# Fitting an antibody to a mixed aromatic and charged surface

A surface that mixes aromatic rings with charged side chains poses a chemical problem: a binder must cover the rings without stranding the charges away from water or a partner. This site, on a bacterial PadR-family transcriptional regulator, presented that problem to an antibody Fv. Every structure and binding outcome here came from computation, not experiment.

Target: MERNQGNLLQGTLDLLILKAIGDGEFHGLGIARRVEQITGDTFKVRPGSLFPALHRMEEAGWLKSFWGASENNRRAKYYRRTKAGERQLGVETEQWTTISRAIGHALKTT

Starting design: VH: QVQLVQSGAEVKKPGSSVKVSCKASGYTFKDYPIEWVRQAPGQGLEWMGIILIEDDLIDYNQRFKGRVTITADESTSTAYMELSSLRSEDTAVYYCARWENEGGKQKMLWGQGTLVTVSS VL: DIVMTQTPLSLSVTPGQPASISCRSSQSVLVSKGINILHWYLQKPGQSPQLLIYEGSNRASGVPDRFSGSGSGTDFTLKISRVEAEDVGVYYCMQFFESPGTFGQGTKLEIK

The predicted pose of the binder on its target:
């Protein structure tokens, strides 16, 4: 019954991941760093929340992964955004804009 | 000096499980992912999965659909692949492998292979 | 899953002559950085596989320069400029552009 009400927080992380990846390819820790950068270090992304989100988003078809060489002589799992992921970014952005406007309006009506 | 040494051949009955070990030496175990690949007799290669040991991040070939479990023990520098609910079609040589960089070029290091025979 | 299709499945070559093996993927394996996530392996009789070519065209460490890889996207070729006796075995292409990694069926090379 009690589905976790983290949909807003999860949707926020998903939006930021999709934005952070853009048209590039990044491994998990690179994605976390990008999210921190584009949010001015407002959001710290921990591996414990990041990797489950990446897995879920790959299952949804918004991301694809591949294995490539890293500069540290190791293979790393890289993620790229799909066209479905690009469309999902649009959806998440519109949702956030709507919520942000509604909250902003409510906070000003006093 | 860098080696991957696998456990010995096994004969198993249908419905049982097998756990193949892959002992690494000559390098920092957690720094390099370990892949698992199998080859049925007279057949081609089939990728089974990969573990990023440092992150404990595992990617499985969904063909095996929850029958495969890949783990690693850093204290013994050993990776494991366990395949459950064995069928005769699982008869194969099972390999562990990793990539390495040598002089700016890539190469792969393979274990010697472990024959698993599934018969009644 | 990405399907990898090799042609021919068997190849018989006179020593010193060239050989060419084709690999086609059911979808592109090229990432946006211009890298093809496509590898070539050789399995000599009775041995574990060995990496020959990685990322479409890069020779692995210790691989002689008579081996070359070319192609991009969906169509790839492995060429051996002058086949030698030690080149006998089965050649596989493999993609890791997306999970699960998948291999071609293999091409058996023999000396005639």
């Amino acid at each position: 019954m009690e589905r976790n009400q983290g949909n807003l927080l999860q949707g926020t992380l998903d939006l930021l991941i999709l934005k952070a990846i853009g048209d590039g390819e990044f491994h998990g820790l690179g994605i976390a760093r990008r999210v921190e950068q584009i949010t001015g270090d407002t959001f710290k992304v921990r591996p414990g929340s990041l990797f489950p989100a990446l897995h879920r988003m790959e299952e949804a078809g918004w991301l694809k992964s591949f294995w490539g060489a890293s500069e540290n002589n190791r293979r790393a799992k890289y993620y790229r955004r799909t066209k479905a992921g690009e469309r999902q970014l649009g959806v998440e952005t519109e949702q956030w804009t709507t919520i942000s406007r509604a909250i902003g309006h409510a906070l000003k009506t006093t | 000096q860098v080696q991957l040494v696998q456990s010995g051949a096994e004969v198993k009955k249908p419905g049982s499980s097998v756990k193949v070990s892959c002992k690494a030496s000559g390098y920092t175990f957690k720094d390099y992912p370990i892949e698992w690949v199998r080859q049925a007799p007279g057949q081609g290669l089939e990728w089974m999965g990969i573990i990023l040991i440092e992150d404990d991040l595992i990617d499985y070939n969904q063909r095996f659909k929850g029958r495969v479990t890949i783990t690693a023990d850093e204290s013994t520098s050993t990776a494991y692949m366990e395949l459950s609910s064995l069928r005769s079609e699982d008869t194969a040589v099972y390999y562990c492998a990793r990539w390495e960089n040598e002089g700016g070029k890539q190469k792969m290091l393979w274990g010697q292979g472990t024959l698993v025979t599934v018969s009644s | 899953d990405i399907v990898m299709t090799q042609t021919p499945l068997s190849l018989s070559v006179t020593p010193g002559q060239p050989a060419s093996i084709s690999c086609r993927s059911s979808q592109s394996v090229l990432v946006s950085k211009g890298i093809n996530i496509l590898h070539w392996y050789l399995q000599k009789p009775g041995q574990s596989p060995q990496l020959l070519i990685y990322e479409g065209s890069n020779r692995a460490s210790g691989v002689p320069d008579r081996f070359s890889g070319s192609g991009s996207g969906t169509d790839f070729t492995l060429k051996i400029s002058r086949v030698e006796a030690e080149d006998v075995g089965v050649y596989y292409c493999m993609q890791f552009f997306e999970s699960p990694g998948t291999f071609g069926q293999g091409t058996k090379l023999e000396i005639k």

Numbering is sequential along each chain. Binder residues are marked heavy or light, and all others belong to the target.

At the start, light Val31 and Ile37 lay against the target's Phe66, while heavy Ile50, heavy Leu52 and light Phe96 met its Trp67. Heavy Asp31 and Asp59 formed salt bridges with the target's Arg74 and Lys77, respectively. Each trial was compared with the best design so far, called the reference.

## Trial 1: heavy Asp55Tyr/light Val31Thr

Heavy Asp55, in CDR-H2, had no consistent contact with the target, and light Val31, in CDR-L1, rested on Phe66. The heavy Asp55Tyr/light Val31Thr form was predicted to grip the target far more tightly and became the reference.

The tyrosine met Leu29, Pro47 and Phe51, the threonine stayed on Phe66, and heavy Asp59 gained packing and a hydrogen bond with Trp67. Covering a nonpolar patch with a ring probably helped, although neither substitution was tested alone.

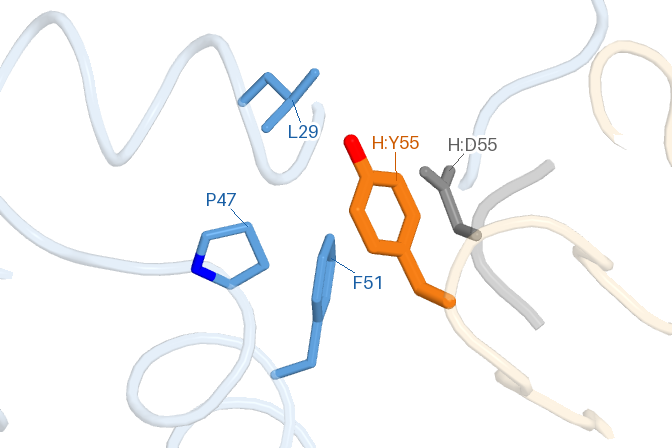
Heavy Asp55Tyr is shown with Leu29, Pro47 and Phe51, with the old side chain gray, the new one orange and target residues blue. Dashes in these pictures mark polar contacts in a single prediction; the description keeps to bonds found in a majority of the models.

## Trial 2: light Lys33Tyr/Phe97Leu

Light Lys33 grazed Glu25, and light Phe97, in CDR-L3, lay against Arg80. Built from the reference, the light Lys33Tyr/Phe97Leu variant was predicted to be much the weaker binder and was dropped.

The complex could not be modelled reliably, so no contacts explained the loss.

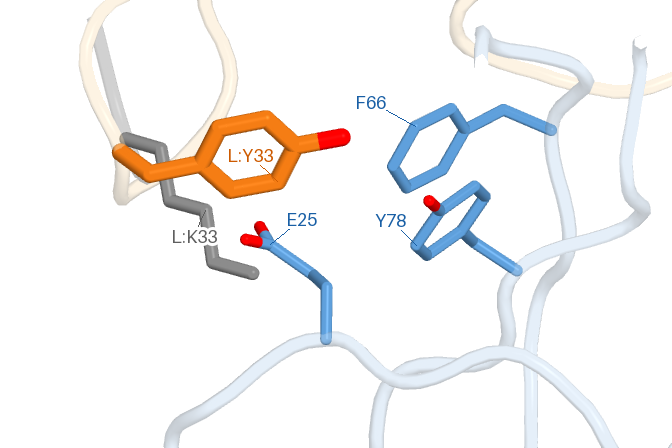
Light Lys33Tyr is shown with Glu25, Phe66 and Tyr78.

## Trial 3: heavy Glu100Gly/Gln106Ala

In CDR-H3, heavy Glu100 had no stable target contact, while heavy Gln106 brushed Asn73 and Arg75. Heavy Glu100Gly/Gln106Ala was evaluated for its effect on binding, and the prediction was unfavorable, so the reference stood.

Both new residues only skimmed Asn73, although Arg75 gained contacts with heavy Glu35 and light Phe96. Glycine may have loosened the loop, but the contacts gave no clear reason.

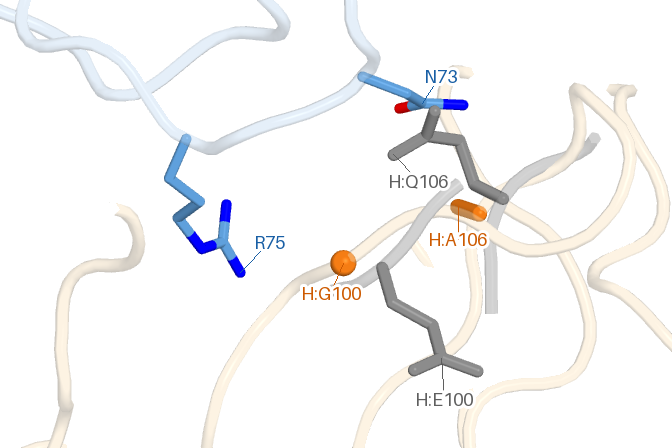
Heavy Glu100Gly/Gln106Ala is shown with Asn73 and Arg75.

## Trial 4: heavy Tyr55Arg/light Glu55Ile

Heavy Tyr55 covered Leu29, Pro47 and Phe51, and light Glu55, in CDR-L2, lightly touched Ala69 and Arg75. If heavy Tyr55Arg/light Glu55Ile was introduced, binding was expected to weaken sharply. The pair was not kept.

No dependable structure emerged. Placing a charge by a nonpolar patch and removing an acid near Arg75 were both plausible costs.

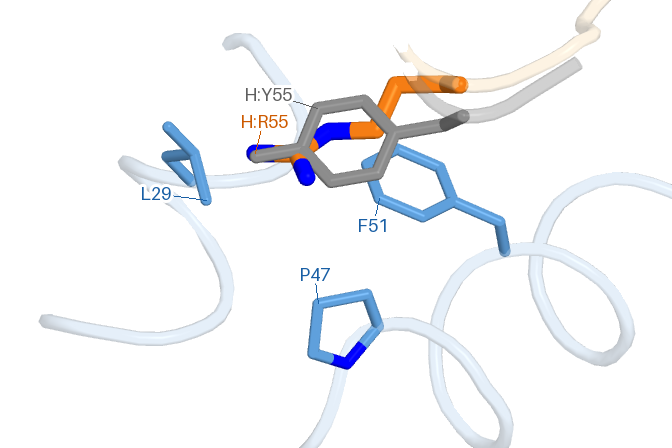
Heavy Tyr55Arg is shown with Leu29, Pro47 and Phe51.

## Trial 5: light Phe96Met/Phe97Trp

Light Phe96 leaned on Trp67 and shared a backbone-to-backbone hydrogen bond with it, while light Phe97 met Arg80. The light Phe96Met/Phe97Trp form was predicted to grip more tightly and became the reference.

Methionine preserved both interactions with Trp67, and tryptophan reached Glu25 and Phe66 as well as Arg80. Heavy Tyr55 lost contact with Leu29. The broader indole ring may have supplied the gain, though the methionine could have contributed.

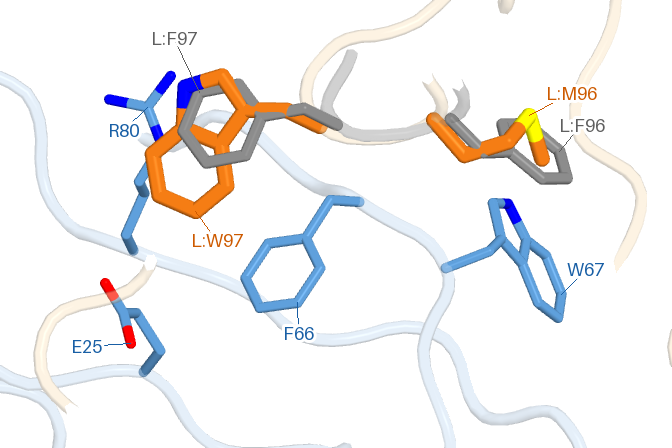
Light Phe96Met/Phe97Trp is shown with Glu25, Phe66, Trp67 and Arg80.

## Trial 6: heavy Leu57Gln/light Ser99Pro

Heavy Leu57 sat against Phe51 and Lys77, and light Ser99 grazed Ser65. The heavy Leu57Gln/light Ser99Pro variant was computed to be the stronger binder and replaced the reference.

Glutamine retained only the Phe51 contact, while proline brushed Ser65, Phe66 and Trp67. Light Glu55 formed a salt bridge with Arg75. Heavy Asp59 regained its own with Lys77, although it lost packing against Trp67 and approached the like-charged Glu58. Removing the leucine may have freed Lys77 to pair, and proline may have steadied CDR-L3.

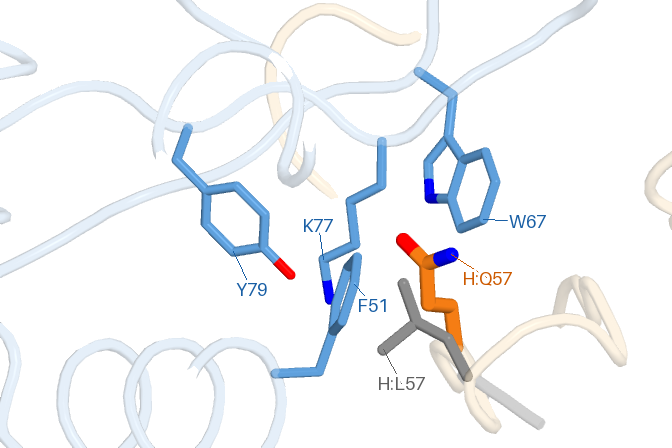
Heavy Leu57Gln is shown with Phe51, Trp67, Lys77 and Tyr79.

## Trial 7: heavy Leu52Val/Gln106Tyr

Heavy Leu52 rested on Trp67, and heavy Gln106 now hydrogen-bonded to Arg75 and the Asn73 backbone. The computed effect of heavy Leu52Val/Gln106Tyr on binding was unfavorable, and neither substitution was kept.

Valine still reached Trp67. Tyrosine lay against Ala69 and Asn73 without the glutamine's hydrogen bonds, and light Glu55 lost its bridge to Arg75. These polar losses may have outweighed gains elsewhere, including a hydrogen bond from heavy Gln57 to Tyr79.

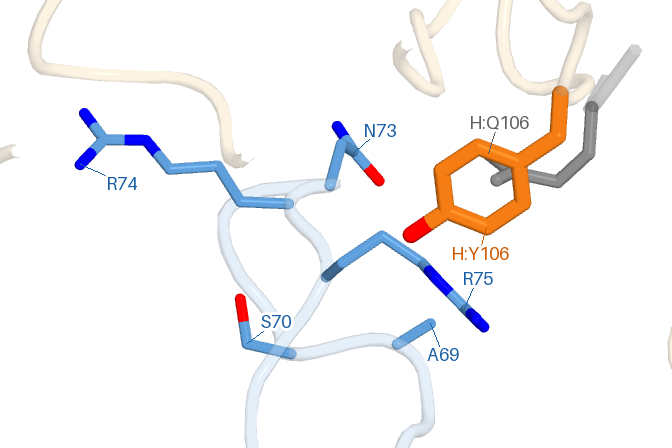
Heavy Gln106Tyr is shown with Ala69, Ser70, Asn73, Arg74 and Arg75.

## Trial 8: light Ser32Ile/Ile37Met

Light Ser32 hydrogen-bonded to Glu25 through both backbone and side chain, and light Ile37 contacted Phe66. With light Ser32Ile/Ile37Met introduced, binding was expected to stay about the same, and the reference stood.

Isoleucine kept the backbone bond and settled against Gly24, Glu25 and Arg80, while methionine remained on Phe66. Light Lys33 gained contacts with Glu25, but light Met96 lost its backbone bond to Trp67. Gains and losses seemed to cancel.

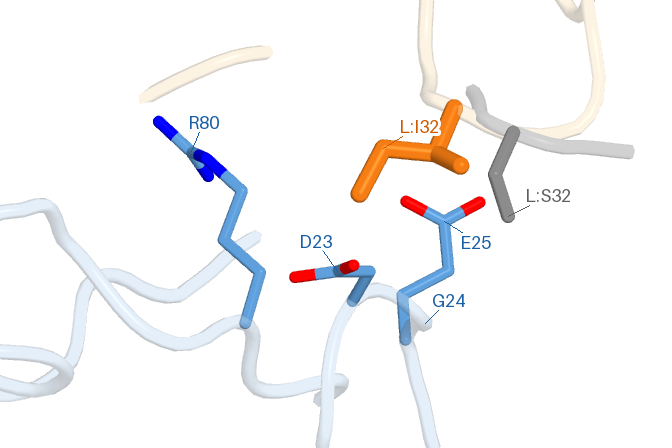
Light Ser32Ile is shown with Asp23, Gly24, Glu25 and Arg80.

## Trial 9: heavy Tyr55Val/Trp99Tyr

Heavy Tyr55 spanned Pro47 and Phe51, and heavy Trp99 lay against Arg75. The heavy Tyr55Val/Trp99Tyr form was predicted to grip far less tightly and was set aside.

Valine reached only Phe51. The new tyrosine contacted and hydrogen-bonded to Arg75, but heavy Gln106 lost its bonds to Asn73 and Arg75. Both uncovering Pro47 and rearranging the partners of Arg75 could have contributed.

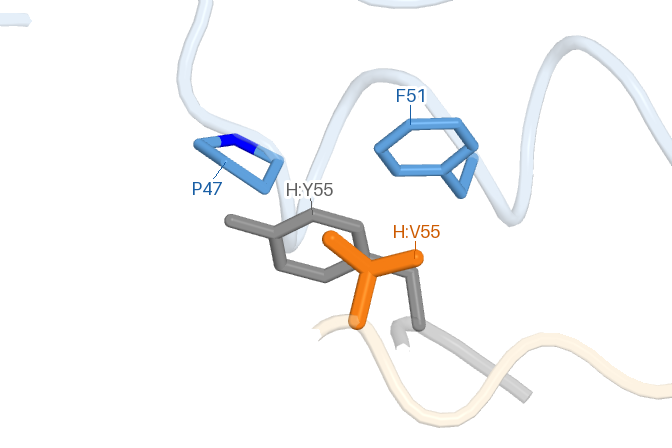
Heavy Tyr55Val is shown with Pro47 and Phe51.

## Trial 10: heavy Tyr55Met/Gln57Arg

Heavy Tyr55 and heavy Gln57 both touched Phe51, with the tyrosine also on Pro47. The heavy Tyr55Met/Gln57Arg variant was modelled as the weaker binder and was not carried forward.

Both replacements met Phe51, but neither reached Pro47. Heavy Leu52 also left Trp67, and light Glu55 lost its bridge to Arg75. A flexible nonpolar chain may have been a poor stand-in for a ring, though the arginine's share was unknown.

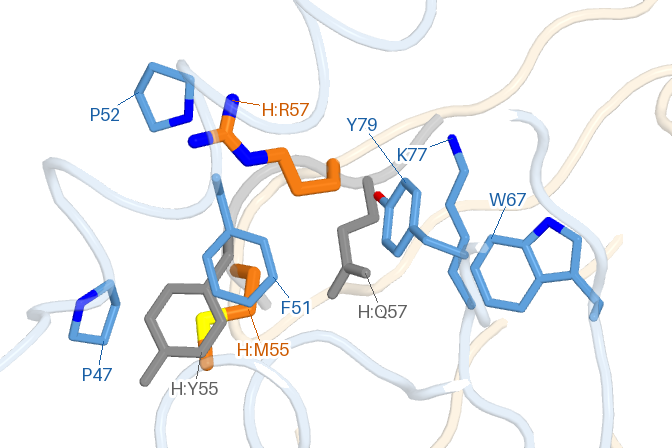
Heavy Tyr55Met/Gln57Arg is shown with Pro47, Phe51, Pro52, Trp67, Lys77 and Tyr79.

## Trial 11: heavy Tyr55Ile/light Pro99Tyr

Heavy Tyr55 covered Pro47 and Phe51, while light Pro99 skimmed Ser65, Phe66 and Trp67. When heavy Tyr55Ile/light Pro99Tyr was evaluated, the binding prediction was strongly unfavorable, leaving the reference unchanged.

Isoleucine touched only Phe51. The new tyrosine met Ser65 and Lys77 and hydrogen-bonded to Trp67, but heavy Tyr32, Pro33 and Gln57 each lost a contact. Besides the loss at Pro47, added bulk in CDR-L3 may have shifted the fit.

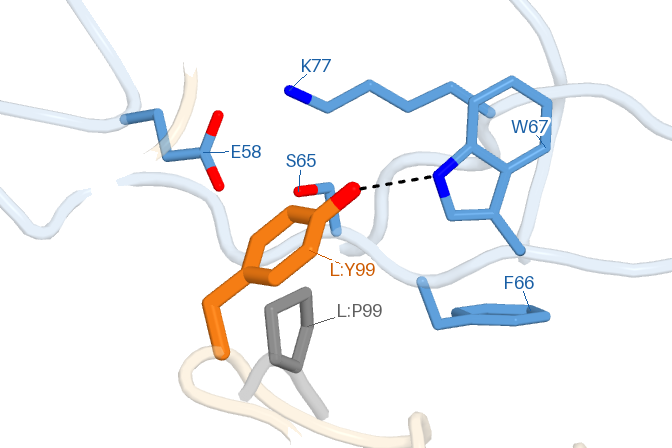
Light Pro99Tyr is shown with Glu58, Ser65, Phe66, Trp67 and Lys77.

## Trial 12: heavy Pro33Gly/light Ile37Thr

Heavy Pro33, in CDR-H1, nestled against Trp67 and Arg75, and light Ile37 against Phe66. If heavy Pro33Gly/light Ile37Thr was introduced, binding was expected to weaken greatly, so the pair was dropped.

Glycine made no lasting contact, while threonine stayed on Phe66. Arg75 exchanged its bonds with heavy Gln106 and light Glu55 for a salt bridge with heavy Glu35. Losing proline's ring and rigidity probably hurt, as might the more polar neighbor for Phe66.

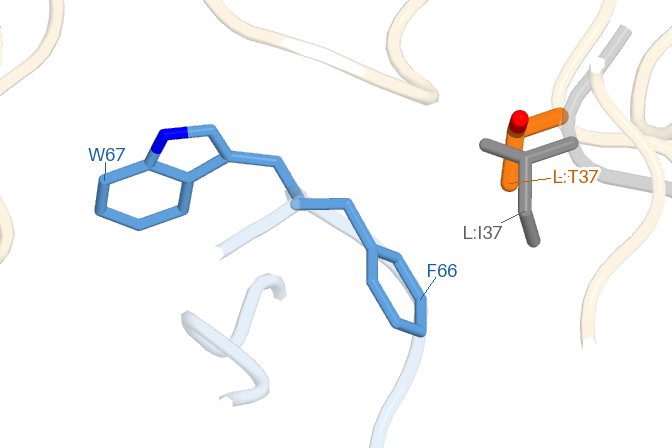
Light Ile37Thr is shown with Phe66 and Trp67.

## Trial 13: heavy Tyr32Leu/Tyr55Asp

Heavy Tyr32 rested against Arg74, and heavy Tyr55 against Pro47 and Phe51. The heavy Tyr32Leu/Tyr55Asp form was predicted to hold the target less tightly and was not kept.

Leucine had no regular target contact, and aspartate, the starting residue at its position, touched only Phe51. Lost aromatic packing at either site or both was the likely cost.

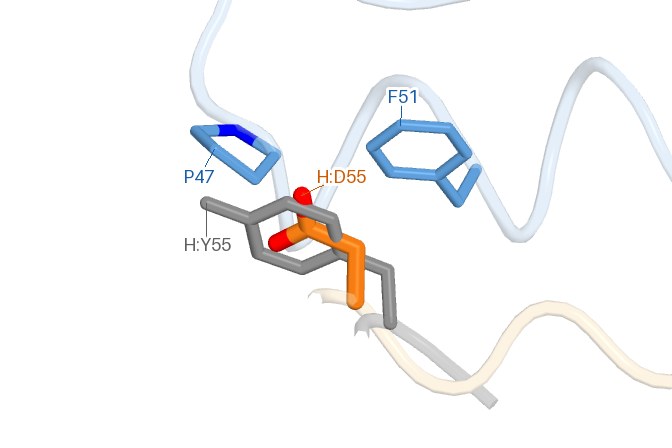
Heavy Tyr55Asp is shown with Pro47 and Phe51.

## Trial 14: heavy Leu52Tyr/light Trp97Asp

Heavy Leu52 contacted Trp67, and light Trp97 spanned Glu25, Phe66 and Arg80. The heavy Leu52Tyr/light Trp97Asp variant was computed to be a far weaker binder, and the reference stood.

Tyrosine stayed on Trp67. Aspartate made a salt bridge and a backbone hydrogen bond to Arg80 but gave up Glu25 and Phe66, and light Met96 lost its bond to Trp67. The charge pair apparently could not replace broad packing, although crowding by the tyrosine was also possible.

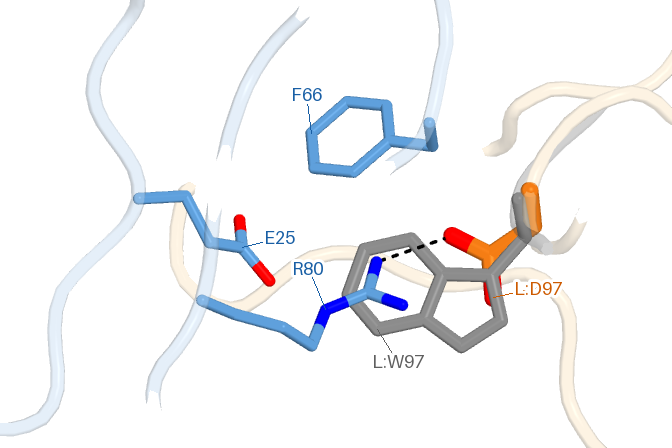
Light Trp97Asp is shown with Glu25, Phe66 and Arg80.

## Trial 15: heavy Ile50Val/light Pro99Gln

Heavy Ile50 lay on Trp67, and light Pro99 brushed Ser65, Phe66 and Trp67. The predicted effect of heavy Ile50Val/light Pro99Gln on binding was neutral, so the reference was retained.

Valine preserved the Trp67 contact, and glutamine hydrogen-bonded to Ser65. That bond perhaps offset the loss of light Glu55's bridge to Arg75 and light Met96's bond to Trp67.

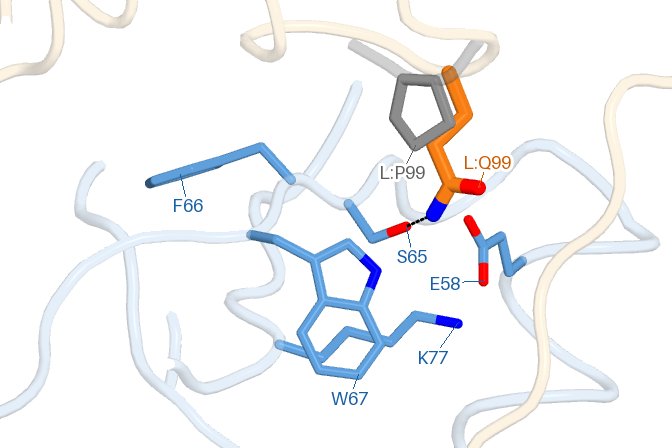
Light Pro99Gln is shown with Glu58, Ser65, Phe66, Trp67 and Lys77.

## The resulting design and what the target wants

The best design, from trial 6, carried heavy Asp55Tyr/Leu57Gln and light Val31Thr/Phe96Met/Phe97Trp/Ser99Pro. It was predicted to bind far better than the start, with a confidently modelled interface.

Final design: VH: QVQLVQSGAEVKKPGSSVKVSCKASGYTFKDYPIEWVRQAPGQGLEWMGIILIEYDQIDYNQRFKGRVTITADESTSTAYMELSSLRSEDTAVYYCARWENEGGKQKMLWGQGTLVTVSS VL: DIVMTQTPLSLSVTPGQPASISCRSSQSVLTSKGINILHWYLQKPGQSPQLLIYEGSNRASGVPDRFSGSGSGTDFTLKISRVEAEDVGVYYCMQMWEPPGTFGQGTKLEIK

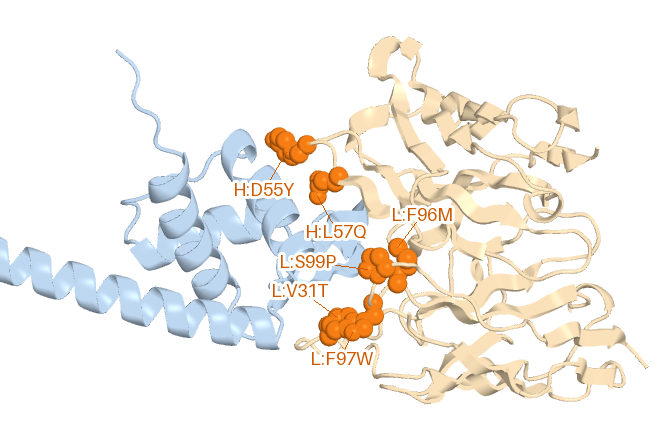
The final complex is shown with the target pale blue, the binder pale orange and side chains that differ from the start as orange spheres.

Because substitutions came in pairs, preferences at single positions remained inferences. The predictions favored broad aromatic side chains at two places: heavy Tyr55 across Pro47 and Phe51, and light Trp97 across Glu25, Phe66 and Arg80. They also favored nonpolar cover for Trp67 from heavy Pro33, heavy Ile50, heavy Leu52 and light Met96, and for Phe66 from light Ile37. Around this core, the preferred design gave the target's basic residues polar partners: heavy Asp31 for Arg74, heavy Asp59 for Lys77, and heavy Gln106 with light Glu55 for Arg75.

Light Ser32Ile/Ile37Met and heavy Ile50Val/light Pro99Gln were tolerated. The predictions argued against removing the ring at heavy 55 or light 97, even in exchange for a salt bridge. They also disfavored variants with glycine at heavy 33 or 100, tyrosine at light 99, or alanine or tyrosine in place of the hydrogen-bonding glutamine at heavy 106.